# Fitting a minibinder to a DUF3347 protein

The binder covers a mostly helical surface of a DUF3347 domain-containing protein from Mucilaginibacter, where exposed phenylalanine and leucine sit among polar and positively charged side chains. It is a 63-residue minibinder that lays two helices against this patch. Nothing here is measured in a lab: both structures and outcomes are computed.

Target sequence: MKLVKIILFLTIISAGTGMAKAQQRGLDYAITTVIRDYFEVKNALTAGNANLVKNKAGKMIWDLNNVPTKDMNSLQHTAWFSYLSRLQLPARSISEQSAIANQRKQFSALSNTLYNTLKDMKANSMVIYRQYSAASDSYWLNDGPAVRNPYYGIADKKMGREGVTKDILPAISVKK

Starting binder: MSDAEFLARMARNMLRKYREYIREAKSPEERKFFKKRAKRYRKHMKKVIREQEREDERERERQ

The two are predicted to dock like this:
Amino acid sequence: MKLVKIILFLTIISAGTGMAKAQQRGLDYAITTVIRDYFEVKNALTAGNANLVKNKAGKMIWDLNNVPTKDMNSLQHTAWFSYLSRLQLPARSISEQSAIANQRKQFSALSNTLYNTLKDMKANSMVIYRQYSAASDSYWLNDGPAVRNPYYGIADKKMGREGVTKDILPAISVKK
Amino acid sequence: MSDAEFLARMARNMLRKYREYIREAKSPEERKFFKKRAKRYRKHMKKVIREQEREDERERERQ
């Protein structure tokens, strides 16, 4: 009886572990998609392309709403829902603005909230650089050390590269 | 639509997903797990939406 319960228990754990790993890959993919959507918004701001900013912010909202919350562990679930509205609202605001200056007003809040979300969920599949511009008193994220300021844009020869790296978030637990 | 109405729509969509998870749960333990998450989420979003409704009203009065 005890041996049969141990075998049944180990069998259940093994099946649950395989399912848990597949669920984490699905969650990791969905979070990575959101991060890539964020980078597309950032890059569109850097290029000064307001129409592309709107489009990419809309895609980010869609992908935020489709992150599979059923696959989150308790820490991840708590973190996700503590931040989700503060991701959704600035992304919506950006997607509704036609002028680049108005889009930029919401971007630092989006950037900082996403950084904290990824840090608390331990969910970023790539290295995240949090960068800061003293001139605009504003933050953004990048996947590398290069500094391209999204608040001034690359066309601004003086300010387009103004900024420093403040924080680095190492890549977390990506299954091969 | 207002920011509060937007958040309410997002919350309704999420609660619909939790109802599906509860319906499709494979064990009593899994069903209880999703019910608890849905209850926590509903409580949290009621607070967030109420706060946003107050902010939307203040913003409209400033405009």

Each mutant is built on the best design so far and compared with it. All swaps are in the binder.

## 1. M10V and F34Y

M10 in helix 1 rests on target Q88, and F34 in helix 2 on target K70. What is the expected outcome of M to V at position 10 and F to Y at 34?

Result: Probably diminished binding. Y34 keeps the K70 contact, but V10 only grazes target N65. Short, branched valine may fit this helix site poorly, though neither swap is tested alone.

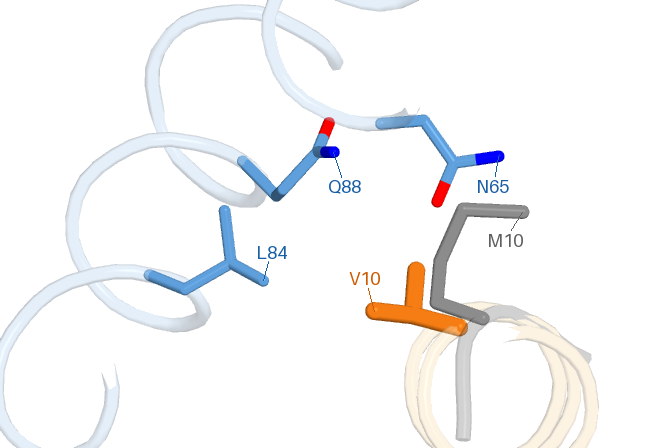
M10V near target N65, L84 and Q88, with the old side chain gray, the new one orange and target residues blue. Here and below, any dashes link polar atoms that lie close in one sampled model; the discussion ignores those that don't recur across predictions.

## 2. S2L, F6I and R37N

Loop residue S2 brushes target R92, and F6 in helix 1 lies against Q88, L89 and R92. R37 in helix 2 touches target H77 and hydrogen-bonds to the backbone of T69, M72 and N73. Is binding gained or reduced with S to L at position 2, F to I at 6 and R to N at 37?

Result: Predicted binding is greatly reduced, with no reliable placement of the binder. Losing either the aromatic ring or arginine's long reach could be responsible.

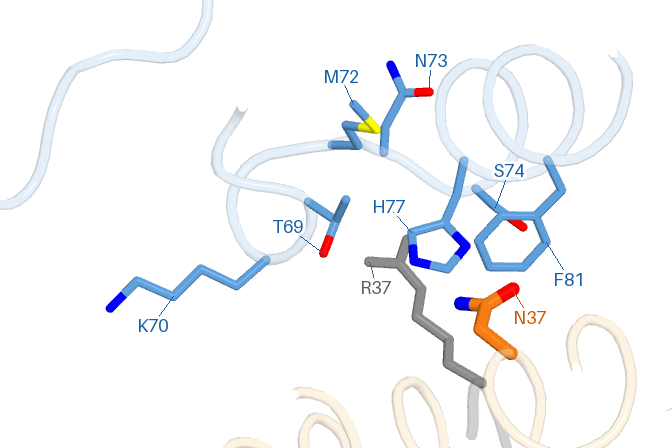
R37N with target T69, M72, N73 and H77.

## 3. D3Q and M10W

D3 in helix 1 touches target L89 and forms a salt bridge with R92, while M10 meets target Q88. Do D to Q at position 3 and M to W at 10 improve recognition?

Result: No, modelled recognition worsens sharply. Q3 keeps L89 and hydrogen-bonds to target R92 and S93, while W10 lies against target W62 and N65. The lost charge pair or tryptophan's bulk may be the cost.

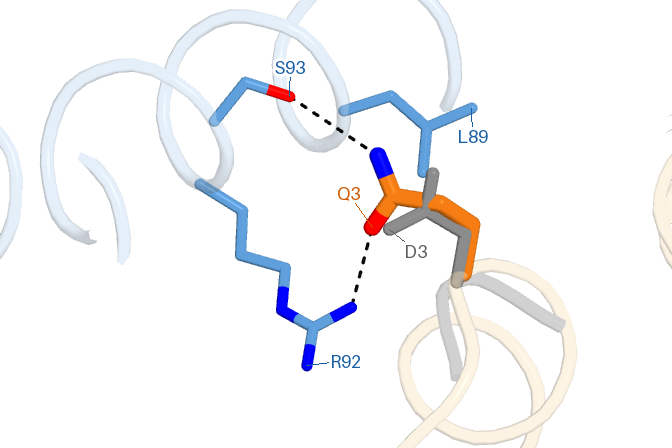
D3Q with target L89, R92 and S93.

## 4. F6M, F34L and M45E

F6 covers target Q88, L89 and R92. On helix 2, F34 meets target K70 and M45 grazes S85. With F to M at position 6, F to L at 34 and M to E at 45, is binding better or worse?

Result: Far worse in the prediction, which finds no dependable bound arrangement. Removing both rings plausibly costs packing, and the added charge may contribute.

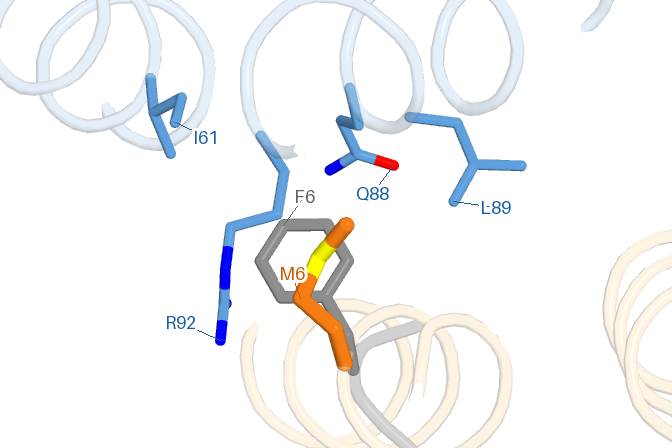
F6M with target I61, Q88, L89 and R92.

## 5. F6I and Y41F

F6 sits on target Q88, L89 and R92, and Y41 in helix 2 on target F81. Do F to I at position 6 and Y to F at 41 affect binding at all?

Result: Yes, computed binding weakens greatly, and the binder's position becomes uncertain. Position 41 loses only a hydroxyl, so the missing ring at 6 is the likelier cause.

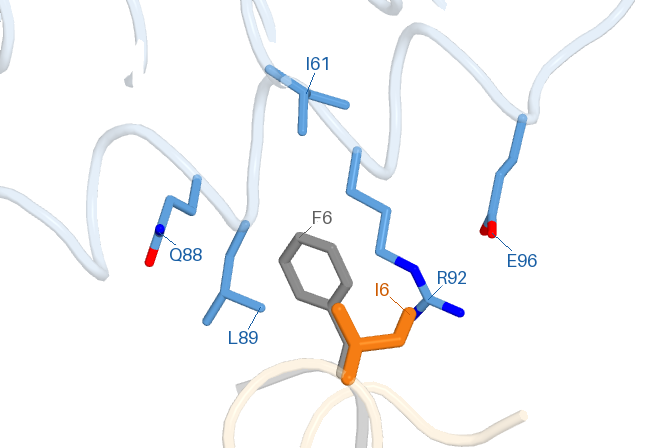
F6I laid onto the earlier design's pose, near target Q88, L89 and R92.

## 6. F6V and Q52Y

Target L89 contacts F6 and, faintly, Q52 in helix 2. What should be expected from F to V at position 6 and Q to Y at 52?

Result: Probably much weaker binding, and no trustworthy pose emerges. Valine may be too small to cover the surface that phenylalanine does, although Y52 cannot be ruled out.

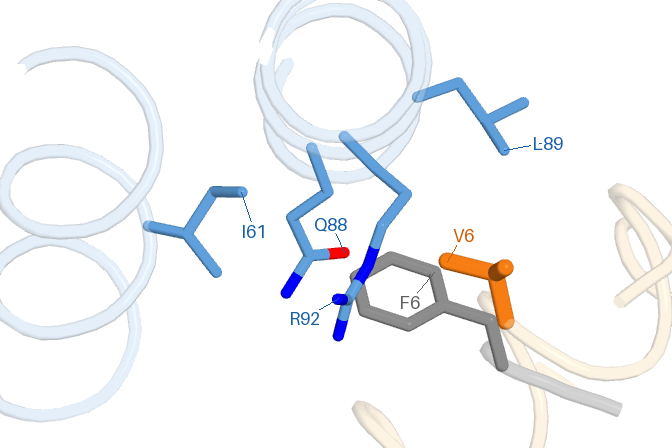
F6V with target I61, Q88, L89 and R92.

## 7. D3N and M14L

D3 pairs with target R92, and M14 in helix 1 touches target T69 and F81. Is binding gained or reduced with D to N at position 3 and M to L at 14?

Result: Gained, by prediction, and both swaps carry forward. N3 still touches target L89 and hydrogen-bonds to R92, so the salt bridge appears dispensable. L14 contacts only F81, whose ring may suit a less flexible hydrophobic partner.

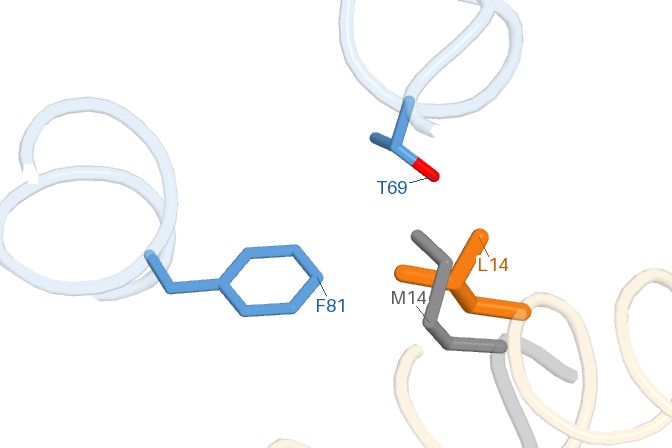
M14L with target T69 and F81.

## 8. S2T, M10N and Y41V

S2 now makes a backbone hydrogen bond to target R92, while M10 meets target Q88 and Y41 meets F81. Do S to T at position 2, M to N at 10 and Y to V at 41 improve recognition?

Result: Yes, predicted recognition improves, and all three are kept. T2 and V41 retain those contacts, N10 only skims target N65 and Q88, and binder L7 now reaches Q88. Smaller side chains at 10 and 41 may let the helices settle better.

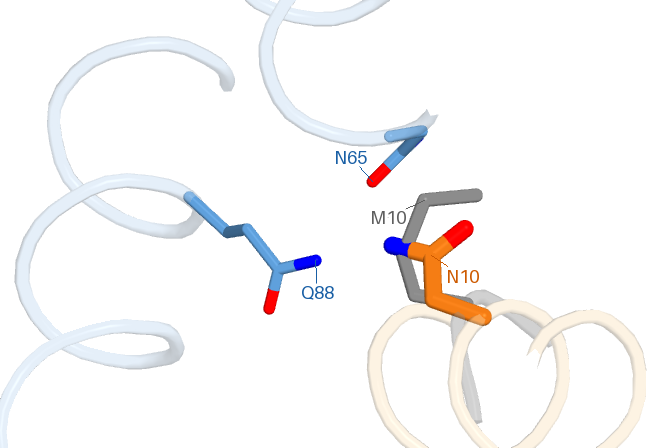
M10N with target N65 and Q88.

## 9. R37W and R40I

R37 hydrogen-bonds to the backbone of target M72 and N73 and leans on H77, which binder R40 grazes. With R to W at position 37 and R to I at 40, is binding better or worse?

Result: Better, as modelled, making this the best design so far. W37 spreads over target S74, H77 and T78, binder F33 gains H77, and I40 has no lasting contact. Broad aromatic packing may outweigh the lost hydrogen bonds, though shedding positive charge could also help.

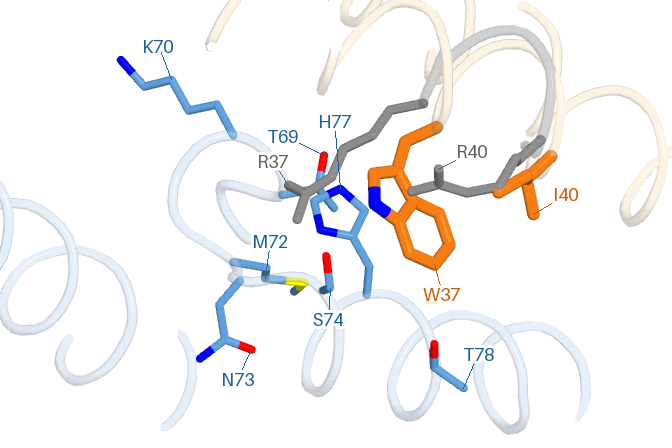
R37W and R40I with target M72, N73, S74, H77 and T78.

## 10. F33S and V41Y

F33 in helix 2 covers target N73, S74 and H77, and V41 touches target F81. Do F to S at position 33 and V to Y at 41 do anything to binding?

Result: Not really; predicted binding is similar, and neither is kept. S33 loses contact, while Y41 holds F81. Binder W37 replaces L14 against F81, M45 gains target S85, and N10 trades a hydrogen bond to target N65 for contact with Q88. Gains and losses may cancel.

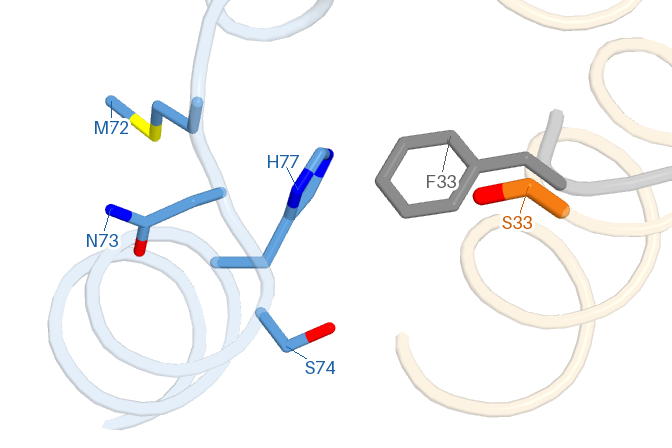
F33S with target M72, N73, S74 and H77.

## 11. L14A and F33Y

L14 rests on target F81, and F33 on target N73, S74 and H77. What is the expected outcome of L to A at position 14 and F to Y at 33?

Result: Probably unchanged binding, so neither carries forward. A14 loses contact, but Y33 hydrogen-bonds to target H77 and the backbone of M72 and S74. These bonds might offset the lost packing, or both swaps may matter little.

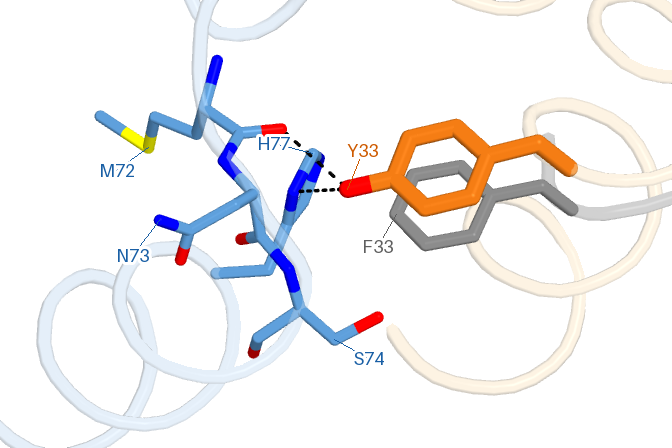
F33Y with target M72, N73, S74 and H77.

## 12. M1Q and F6Q

Loop residue M1 makes a backbone hydrogen bond to target R92, and F6 now lies against I61, Q88 and R92. Is binding gained or reduced with M to Q at position 1 and F to Q at 6?

Result: Computed binding falls steeply, and the binder sits differently. Q1 has no stable partner, and Q6 merely brushes target S74. A polar amide probably cannot replace the ring as an anchor.

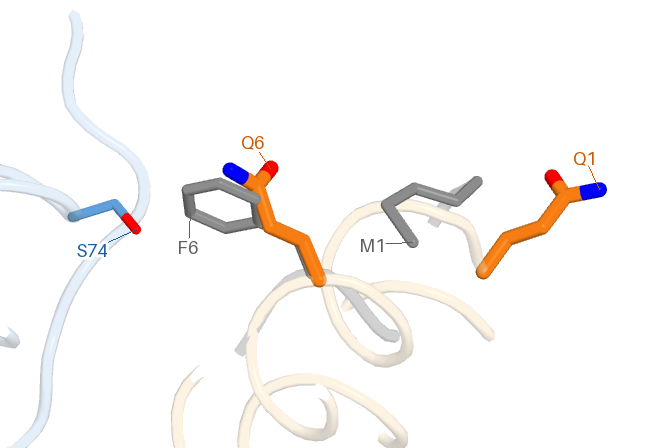
F6Q and M1Q with target S74, the old binder laid onto the new pose.

## 13. F6L, K17V and F33Y

F6 contacts target I61, Q88 and R92, and F33 covers N73, S74 and H77. K17 in helix 1 hydrogen-bonds to the backbone of target N65. Do F to L at position 6, K to V at 17 and F to Y at 33 improve recognition?

Result: No, predicted recognition is far poorer, with no convincing pose. Y33 is tolerated in mutant 11, so suspicion falls on the lost ring at 6 or the lost lysine bond.

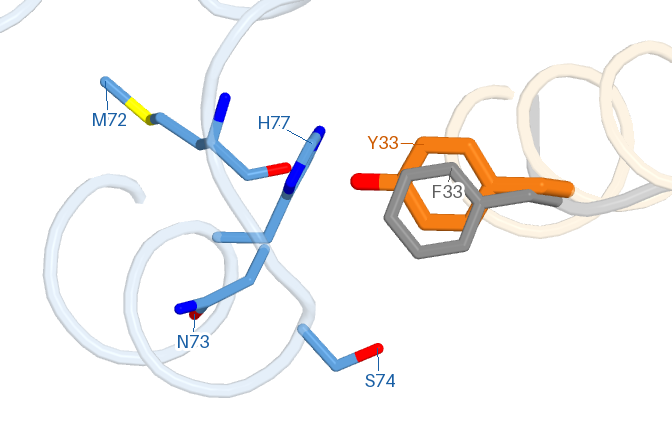
F33Y laid onto the earlier design's pose, near target N73, S74 and H77.

## 14. N3M, F6L and L7Q

N3 hydrogen-bonds to target R92, F6 leans on the same arginine, and L7 covers target S85, Q88 and L89. With N to M at position 3, F to L at 6 and L to Q at 7, is binding better or worse?

Result: Much worse, as modelled. The binder shifts, putting M3 and L6 against target S85 and L89, while Q7 hardly reaches S85. The opening loop loses its bonds to target R92, and binder R9 approaches that residue, probably adding repulsion.

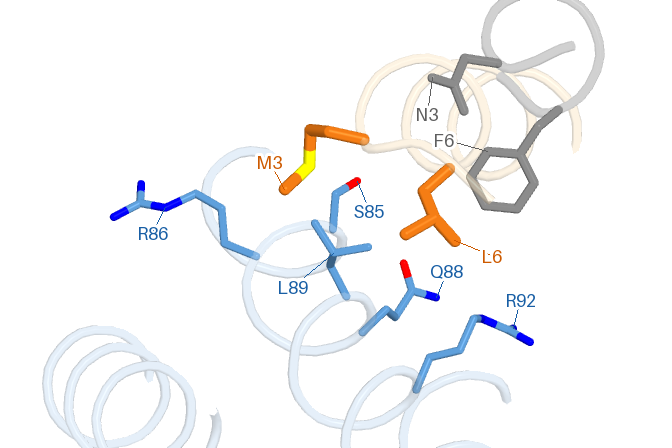
F6L and N3M near target S85, L89 and R92, the old binder laid onto the new pose.

## 15. M1I and F6I

M1 bonds through its backbone to target R92, and F6 sits on I61, Q88 and R92. Do M to I at position 1 and F to I at 6 change binding at all?

Result: Yes, expected binding drops heavily, leaving the pose unresolved. A backbone bond should tolerate a new side chain, which points to position 6.

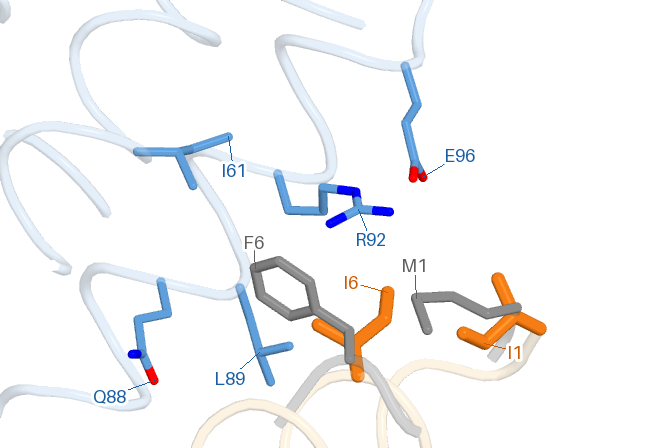
F6I and M1I near target I61, Q88 and R92.

## 16. Y18E, K26F and V48N

Y18 in helix 1 hydrogen-bonds to target T69 and H77 and rests against T69. Loop residue K26 grazes target M19, and V48 in helix 2 grazes S85. What is expected from Y to E at position 18, K to F at 26 and V to N at 48?

Result: Probably greatly diminished binding. E18 keeps only the T69 bond. F26 reaches target I12 and N48 bonds to S85, but binder F33, W37 and H44 each lose an earlier contact. Tyrosine may help seat both helices.

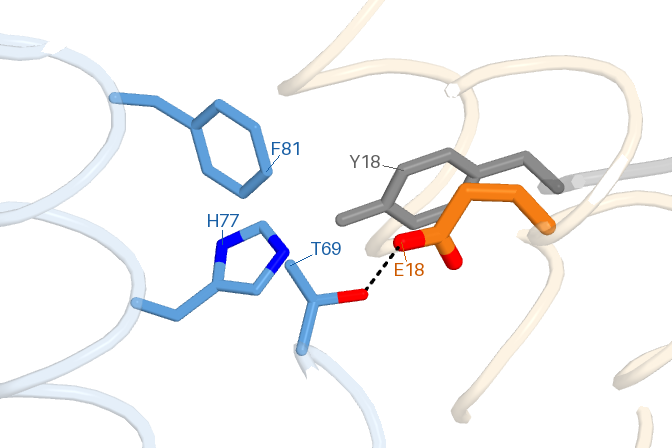
Y18E with target T69, H77 and F81.

## 17. E24N, E30D and E53K

Among the binder's helical residues E24, E30 and E53, only E30 even brushes the target, at Q23. Is binding gained or reduced with E to N at position 24, E to D at 30 and E to K at 53?

Result: Neither; the prediction is about the same, and the swaps are dropped. None of the new residues makes steady contact, which likely explains the tolerance.

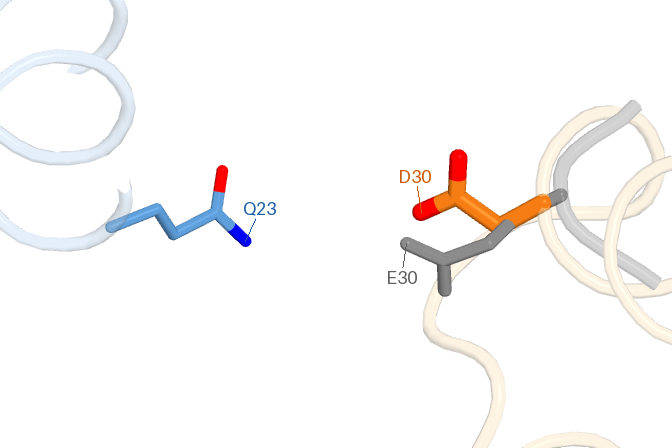
E30D with target Q23.

## 18. M1T and W37N

M1 has its backbone bond to target R92, and W37 covers target S74, H77 and T78. Do M to T at position 1 and W to N at 37 improve recognition?

Result: No, predicted recognition worsens. T1 adds a hydrogen bond to R92, but N37 touches only H77, where binder I40 replaces F33. Losing tryptophan's broad face is the likelier cause.

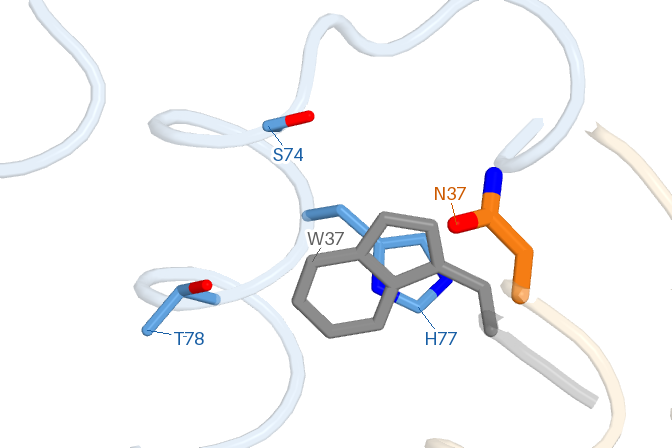
W37N with target S74, H77 and T78.

## What does this target want from a binder?

The overall best is mutant 9, predicted to bind far better than the start. It carries S2T, D3N, M10N, M14L, R37W, R40I and Y41V.

Final binder: MTNAEFLARNARNLLRKYREYIREAKSPEERKFFKKWAKIVRKHMKKVIREQEREDERERERQ

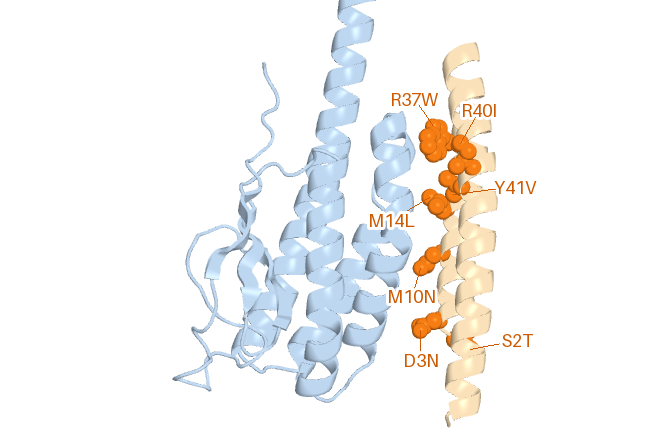
The final complex, target pale blue and binder pale orange, with side chains that differ from the start as orange spheres.

Because swaps always come in groups, individual roles are inferred. The predictions most consistently favor phenylalanine at binder position 6, against target I61, Q88 and R92. Around it, they favor hydrophobic L7, a short hydrogen-bonding residue at 3, and backbone bonds from positions 1 and 2 to target R92.

Further along, the favored design offers polar N10 and K17 to target N65, Y18 to target T69 and H77, and the rings of Y21 and F34 to target K70. A broad aromatic at 37 covers target S74, H77 and T78, while modest hydrophobic residues at 14 and 41 suffice against target F81.

The predictions tolerate the changes tried at 24, 30 and 53, and some at 33. They argue against valine or tryptophan at 10, glutamate at 18, asparagine at 37 and, above all, aliphatic or polar replacements for F6.